Antibody Fv variants against the Oscillospiraceae pathogenicity locus protein

Target sequence: MPALTKAQRAMMSKNKDDLKLTALPGIGPRIGKYLNDVGFYRVGDLKGENAEDLYARNNVIRGFEDDPCFLYVFRMAIYFAEHDVQDPELLQWWRWRRPDEGPQGEKHTEE

Starting Fv, with heavy (HC) and light (LC) chains each numbered sequentially: VH: QVQLVQSGAEVKKPGASVKVSCKASGYNSEDYDSHWVRQAPGQGLEWMGYIMEHFGGMKYNEKFKGKATMTSDTSASTAYMELSSLRSDDTAVYYCARSYFFERTVEYWGQGTTVTVSS VL: DIVMTQSPSTLSASVGDRVTITCKASQSIDDWVAWYQQKPGKAPKLLISDADDLESGVPSRFSGSGSGTEFTLTISSLQPDDFATYFCQQEERFYLTFGQGTKLEIK

Co-folded model of the target and the binder:
């Protein structure tokens, strides 16, 4: 039997508001620490937040415009926090890129 | 939990090409980036680049641009790296490796694939 | 580009010794430094992430420290299994760079 993914384990949690942010797919220790630095520690803390605002606050703390994939992860995380039941496809953080936003790799190569 | 299994050793002549495969199992690869790392005999580790499996985004170490081509087949959980116009100094062990998205700490390593280029 | 320079290149030590391996960055960097152990014929193994975070299953005799330009890996009491080559690694804007390695040999 295959092991459950992070997304599957998060969706099955009985108290989603108390989940650590790193329980969400796409949020490892580094992204988790960045969210802590802007004041968020548990999934429930994200309710009512705006992903673009979180991204902008993160960029201020970092001192530069960070990877746009952070914005996509923040959109997914806020979605998770604001719904009791989640669509599994919407826990794929890369789906939160909007059509007018550039590819991740192309931005990296310009640096 | 996570296993990265690379294709077998290759012996090639100068001018040929080789394509190394790396199949992942034991986790959902959607959250991981694929890296390739070279180690020439008796030498240290050289990062060659990474590829994001979902966007097809990639970044190469400038040293390997034009020499290496990284691709992935997300449905098969398999990453590929192709070396072209092989020379004797391309003889090395080539590792595939994975890092969790954005962490860039290489957590999982394949067993390595020895590519030997000799006439 | 950031260059990671390890010292020493080779270190001879005895079982029970305390050893320290240093990795210097050519520019100040965040604490996004990792340490790897590699034994002959084997793939590298991650020991420490983020300069001082010990990976699960790694013996507590291993520790890391540092910030800015200088990072250290310390083995508090060397064991026979610890003779290997050690690499530091940093990341800057998605480029990974390994130090040249430190070979730890039995004295």

Every structure and binding effect described here is predicted by computation rather than measured.

Step 1. HC M58H is predicted to be tolerated, scoring about level with the starting design. The methionine, in CDR-H2, only grazes target G105 and T109, and the histidine grazes G105, so there is probably little to gain or lose. The starting design remains the parent, the best design so far and the basis of the next step.

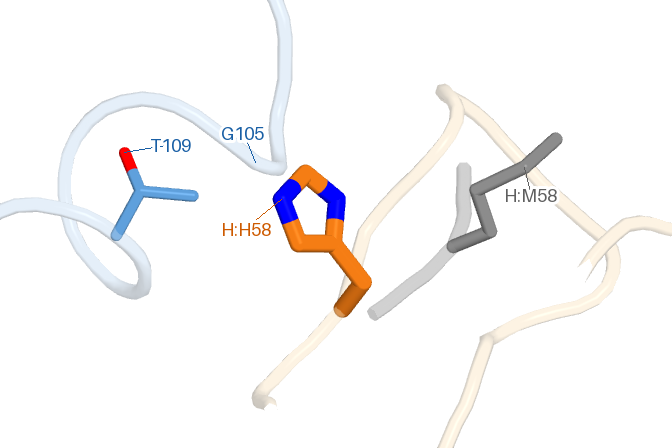
HC M58H beside target G105 and T109, with the old side chain in gray, the new one in orange and target residues in blue. Here and below, any dashes link polar atoms that lie close in one sampled model; the text follows the consensus of the predictions, so the two can differ.

Step 2. HC F55D gives a better predicted binder. The CDR-H2 phenylalanine lies against target C69, Y72, W93, W94 and R97, whereas the aspartate rests on target Q104 in a shifted pose. In CDR-H3, HC F101 now reaches target W94 and HC F102 reaches W93. This aromatic packing may outweigh the losses, which include HC E30's contact with target W94 and LC E91's salt bridge to target R30. The variant becomes the parent.

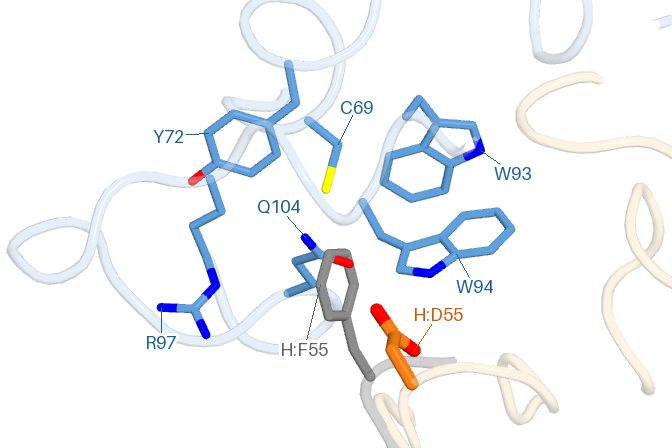
HC F55D with target C69, Y72, W93, W94, R97 and Q104.

Step 3. With LC E91Y, the Fv is far less likely to bind, by the model. In the parent, this CDR-L3 glutamate hydrogen-bonds to target R30 through its own backbone. The variant cannot be placed reliably on the target, so it is only an inference that a bulky neutral ring suits the arginine's surroundings less than an acid does. The glutamate stays.

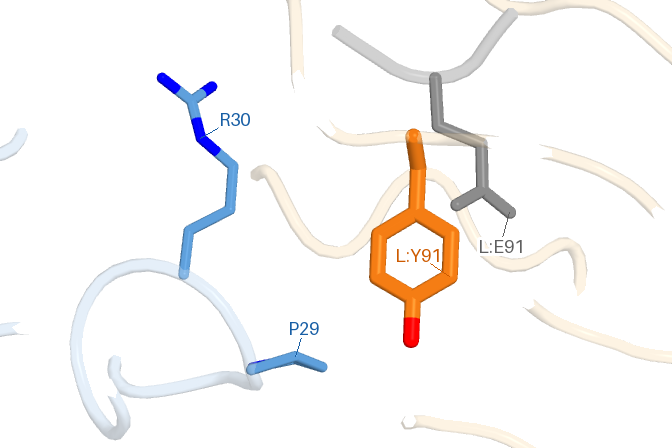
LC E91Y with target P29 and R30.

Step 4. HC M52D scores below the parent and is dropped. The CDR-H2 methionine sits against target W93, while the aspartate instead forms a salt bridge with target K107. An ion pair must compete with water, and this one apparently does not repay the loss of nonpolar contact with the tryptophan.

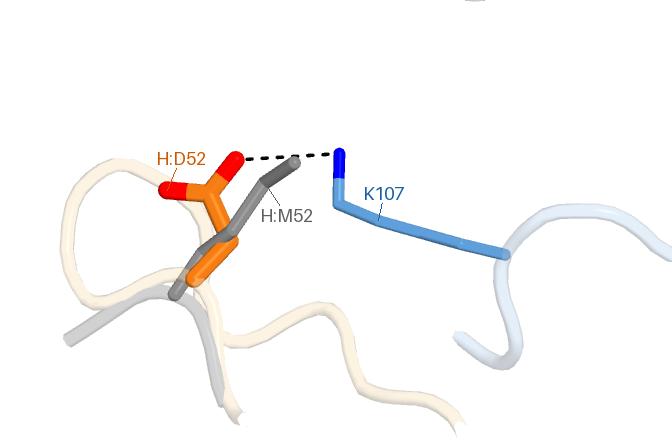
HC M52D with target K107, the old binder overlaid on the new pose.

Step 5. HC K59Q is predicted to be advantageous. The CDR-H2 lysine lies alongside target E106. The glutamine contacts target G105 and hydrogen-bonds to the backbone of G105 and K107. An amide can both donate and accept hydrogen bonds, which plausibly suits this stretch of main chain. The new parent carries HC F55D/K59Q.

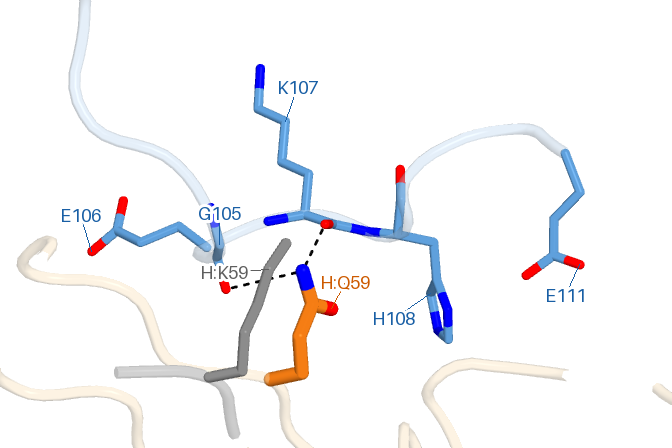
HC K59Q with target G105, E106, K107, H108 and E111.

Step 6. HC Y100P with LC D50E/R93M makes a poorer predicted binder. The CDR-H3 tyrosine hydrogen-bonds to target K6 and the G26 backbone and covers G26 and G28; proline keeps none of this. LC position 50 skims target P29 with either acid, and LC M93 gains contact with target F64. The pose moves, drawing HC F101 off target W94 and HC F102 off V73 and W93. Losing the tyrosine is a plausible cause, although this step does not isolate it. The parent is unchanged.

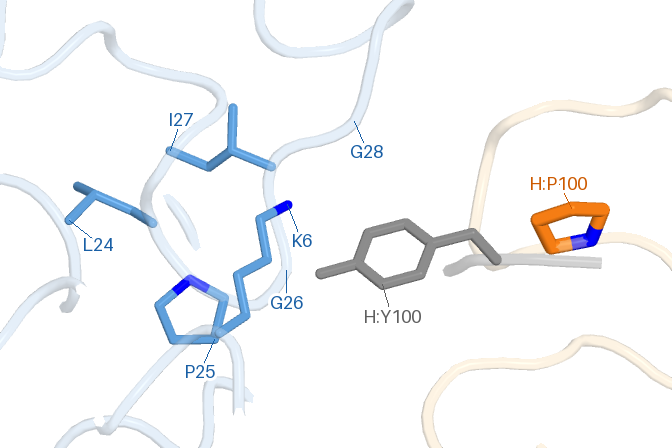
HC Y100P with target K6 and L24 through G28.

Step 7. LC R93Q scores far below the parent and is discarded. Neither side chain at this CDR-L3 position holds a stable contact with the target, so local contacts do not explain the drop. The effect may be indirect: the Fv shifts, HC D55 loses the salt bridge it makes to target R97 in the current parent, and HC F101 leaves target W94.

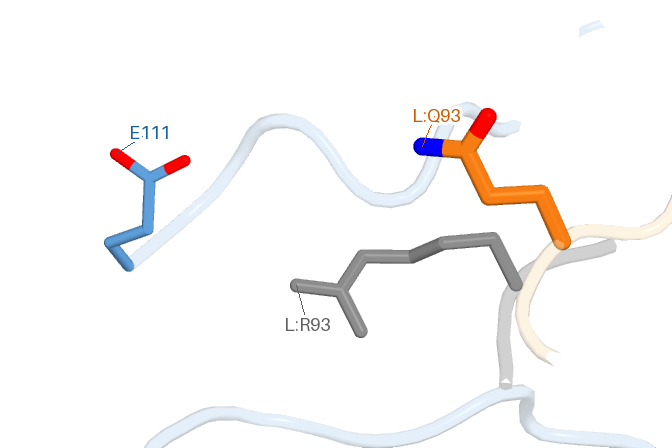
LC R93Q with target E111.

Step 8. HC Y100D is predicted to be damaging. Aspartate gives up the tyrosine's hydrogen bonds to target K6 and G26 and its packing over G26 and G28, and the altered pose separates HC F101 from target W94. Glycines leave the backbone open to a flat ring, and a short acid probably lacks the reach and surface to take its place. The tyrosine is kept.

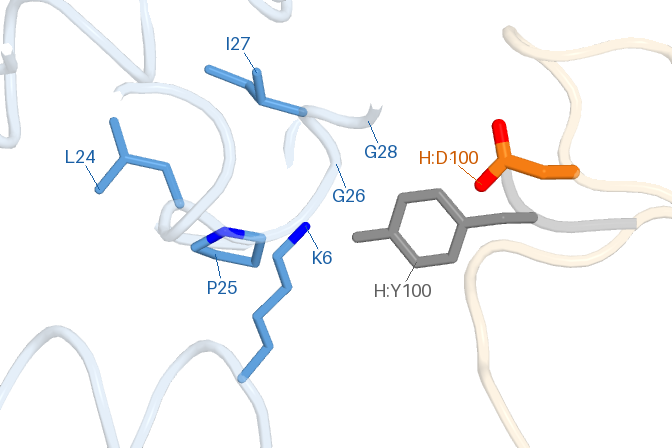
HC Y100D with target K6 and L24 through G28.

Step 9. Combining HC M58T/Q59K with LC R93G yields a much poorer predicted binder. The hydrogen bonds from HC Q59 to the target backbone disappear, and none of the new residues settles against the target. As the pose changes, the HC D55 salt bridge to target R97 and the LC E91 hydrogen bond to target R30 also break. The damage cannot be assigned to one substitution, and none is carried forward.

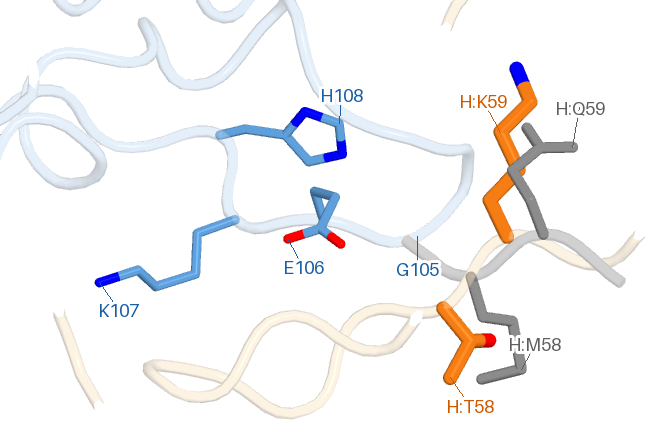
HC M58T/Q59K with target G105, E106, K107 and H108.

Step 10. HC G57D/Y100H with LC F94P is far less likely to bind, by the model. In the parent, HC G57 brushes target Q104, HC Y100 holds target K6, G26 and G28, and LC F94 leans on target H108. The variant has no dependable pose to compare. Lost ring contacts or altered loop shapes could each contribute, and the parent stands.

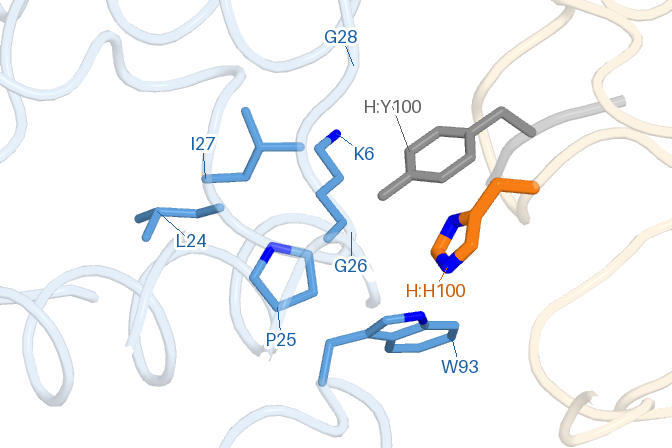
HC Y100H with target K6, L24 through G28, and W93.

Step 11. HC D33A/H54Y/Q59K is predicted to be strongly damaging. HC position 33 has no lasting contact before or after, and HC Y54 meets target W94 as the histidine does. HC K59 touches target Q104 but lacks the glutamine's hydrogen bonds. The Fv also moves, with HC Y100 losing its packing on target G26 and G28 and HC F101 leaving target W94. That disturbance of CDR-H3 may explain the result, whichever substitution causes it. The set is dropped.

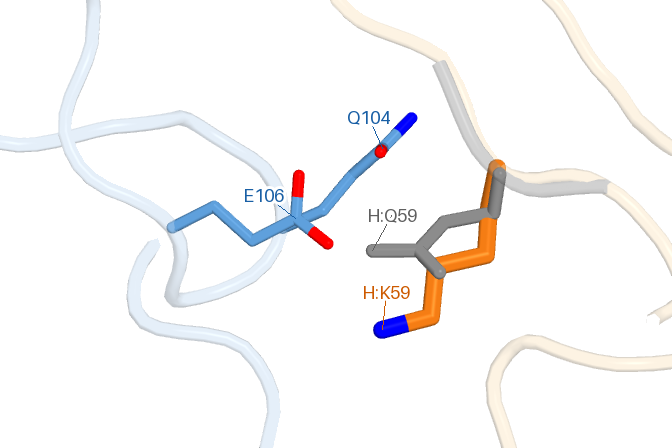
HC Q59K with target Q104 and E106, the old binder overlaid on the new pose.

Step 12. LC E92R scores far below the parent. The CDR-L3 glutamate is only in glancing contact with target R30, and the arginine lies against target F64 instead. In the rearranged complex, LC D31 and D50 gain salt bridges to target K33 and R30, respectively. However, HC D55 loses target R97, HC F101 loses W94, and the HC F102 backbone loses its hydrogen bond to R30. Reversing a charge near R30 may push the Fv into a less favorable position. The glutamate is retained.

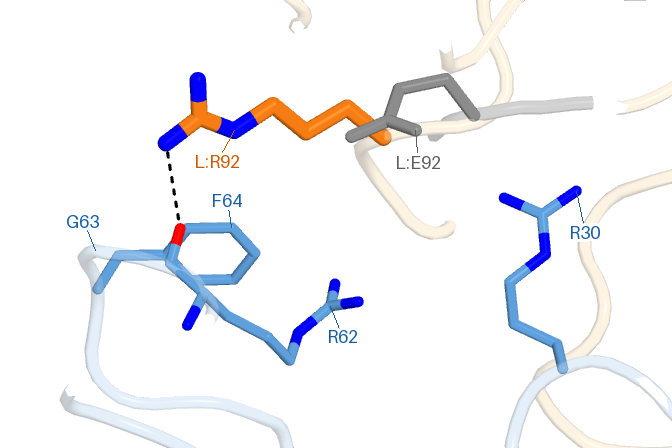
LC E92R with target R30, R62, G63 and F64.

Step 13. LC R93T produces a much poorer predicted binder and is not kept. Threonine touches target E110, where the arginine has no consistent partner. The pose shifts, though, breaking the HC D55 salt bridge to target R97 and bringing HC R104 close to the like-charged target R30. These distant changes may cost more than the new contact supplies.

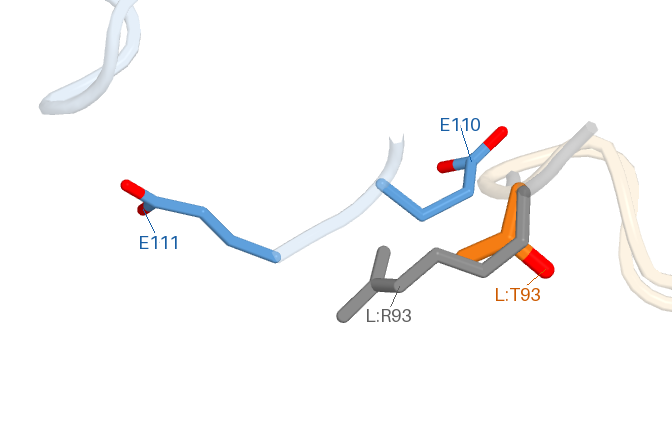
LC R93T with target E110 and E111.

Step 14. HC N28L leaves the Fv far less likely to bind, by the model. The CDR-H1 asparagine rests against target T5, while leucine finds no stable contact. In the shifted pose, HC F101 loses target W94 and HC F102 loses I31 and V73. A small polar residue here may help seat the heavy chain, and the parent keeps it.

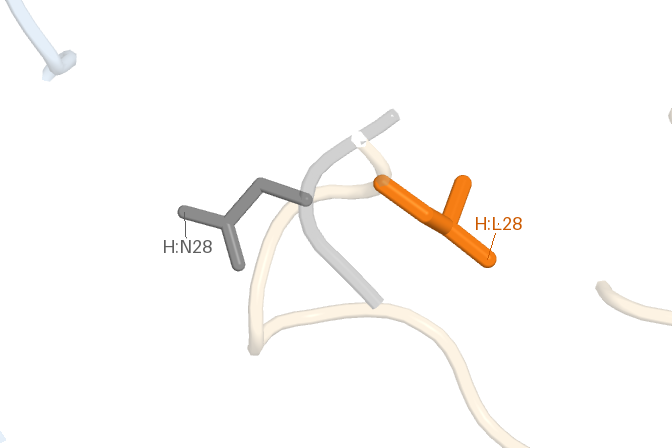
HC N28L, with the old binder overlaid on the new pose and no target residue near enough to draw.

Step 15. LC R93Y is predicted to be severely damaging and is set aside. Like the arginine, the tyrosine makes no persistent target contact. HC E30 gains contact with target W94, but HC D55 again loses its salt bridge to target R97. Glutamine, threonine and tyrosine all remove a positive charge, which suggests an electrostatic or loop-shaping role for the arginine that direct contacts do not reveal.

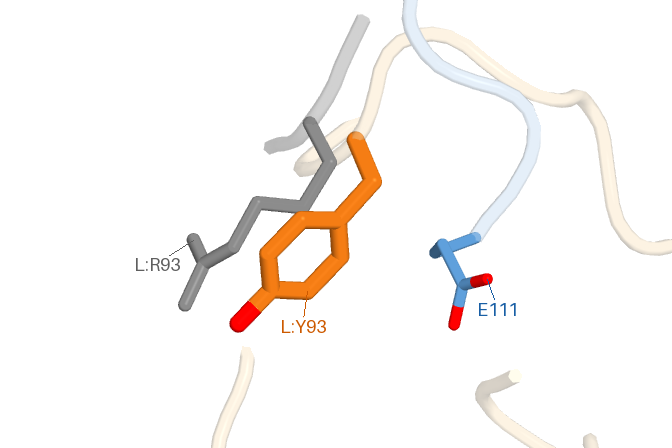
LC R93Y with target E111.

Step 16. HC F101G/F102Y/E103L scores far below the parent. In the parent's CDR-H3, F101 lies against target W93 and W94, and F102 nestles among target I31, C69, F70, V73 and W93. HC E103 runs along target G28, P29 and R30 and hydrogen-bonds to the R30 backbone. No trustworthy pose emerges for the variant. Deleting a ring, adding a hydroxyl in a nonpolar site and removing a carboxylate could each hurt, but their effects are not separated. The parent's loop stays.

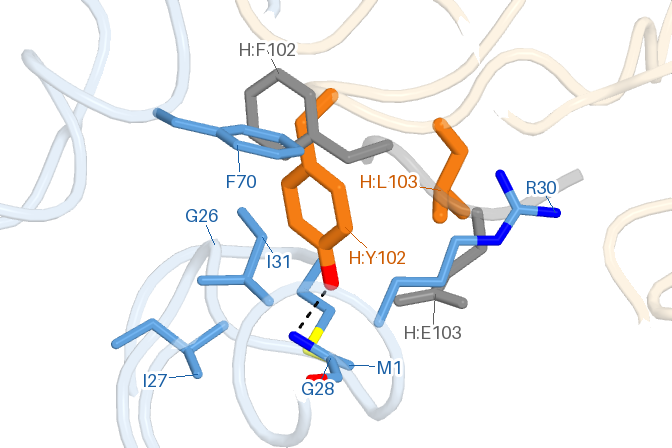
HC F102Y/E103L with target M1, G26, I27, G28, R30, I31 and F70.

Step 17. HC S34P/Q59K with LC E55Y gives a much better predicted binder and becomes the parent. Neither HC position 34, in CDR-H1, nor LC position 55, in CDR-L2, has a stable target contact before or after. HC K59 trades the glutamine's hydrogen bonds for contact with target T109. Elsewhere, HC N28 gains a hydrogen bond to the target K6 backbone, and LC E91 exchanges its backbone hydrogen bond to target R30 for a salt bridge. Since lysine scores below glutamine in step 5, the proline, the tyrosine or both probably help indirectly, perhaps by shaping the loops. The contacts do not show how.

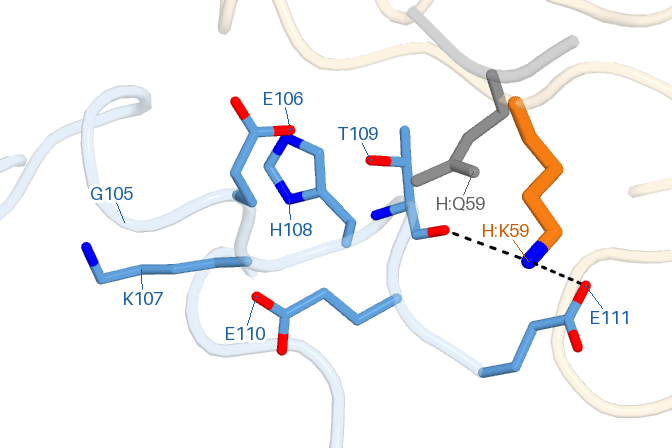
HC Q59K with target G105 through E111.

The best design overall comes from step 17. It differs from the start by HC S34P/F55D and LC E55Y, is a far better predicted binder, and has a confidently modelled interface.

Final Fv: VH: QVQLVQSGAEVKKPGASVKVSCKASGYNSEDYDPHWVRQAPGQGLEWMGYIMEHDGGMKYNEKFKGKATMTSDTSASTAYMELSSLRSDDTAVYYCARSYFFERTVEYWGQGTTVTVSS VL: DIVMTQSPSTLSASVGDRVTITCKASQSIDDWVAWYQQKPGKAPKLLISDADDLYSGVPSRFSGSGSGTEFTLTISSLQPDDFATYFCQQEERFYLTFGQGTKLEIK

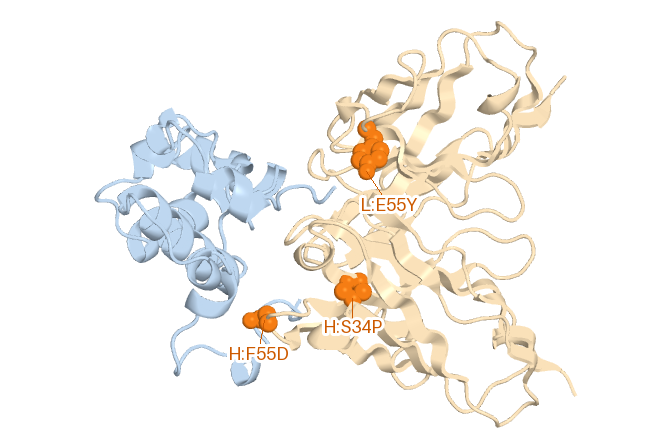
The whole final complex, with the target in pale blue, the binder in pale orange and side chains that differ from the start as orange spheres.

The predictions favor an interface built around an aromatic CDR-H3. HC F102 fills the nonpolar patch of target I31, C69, F70, V73 and W93, and HC F101 covers W93 and W94. HC Y100 offers a ring to target G26 and G28, with hydrogen bonds to K6 and G26, while HC E103 engages the target R30 backbone. Of these positions, only HC 100 is varied alone.

In CDR-H2, the model prefers nonpolar methionine to aspartate at HC 52, against target W93. At HC 55 it prefers aspartate, which ends up paired with target R97, to phenylalanine. HC 58 tolerates histidine, and glutamine is favorable at HC 59 as a single substitution, although the best design has lysine. In CDR-H1, a small polar HC N28 suits the target's N-terminal segment. The light chain scores best with acidic E91 and E92 near target R30 and with arginine at LC 93, which meets target F64 in the final complex. HC P34 and LC Y55 are supported only in combination.

The predictions argue against replacing the CDR-H3 rings, putting a bulky ring at LC 91 or a positive charge at LC 92, and exchanging LC R93 for a neutral residue. They also disfavor new peripheral contacts that come at the price of pulling HC F101 and F102 off the target's nonpolar patch or parting HC D55 from target R97.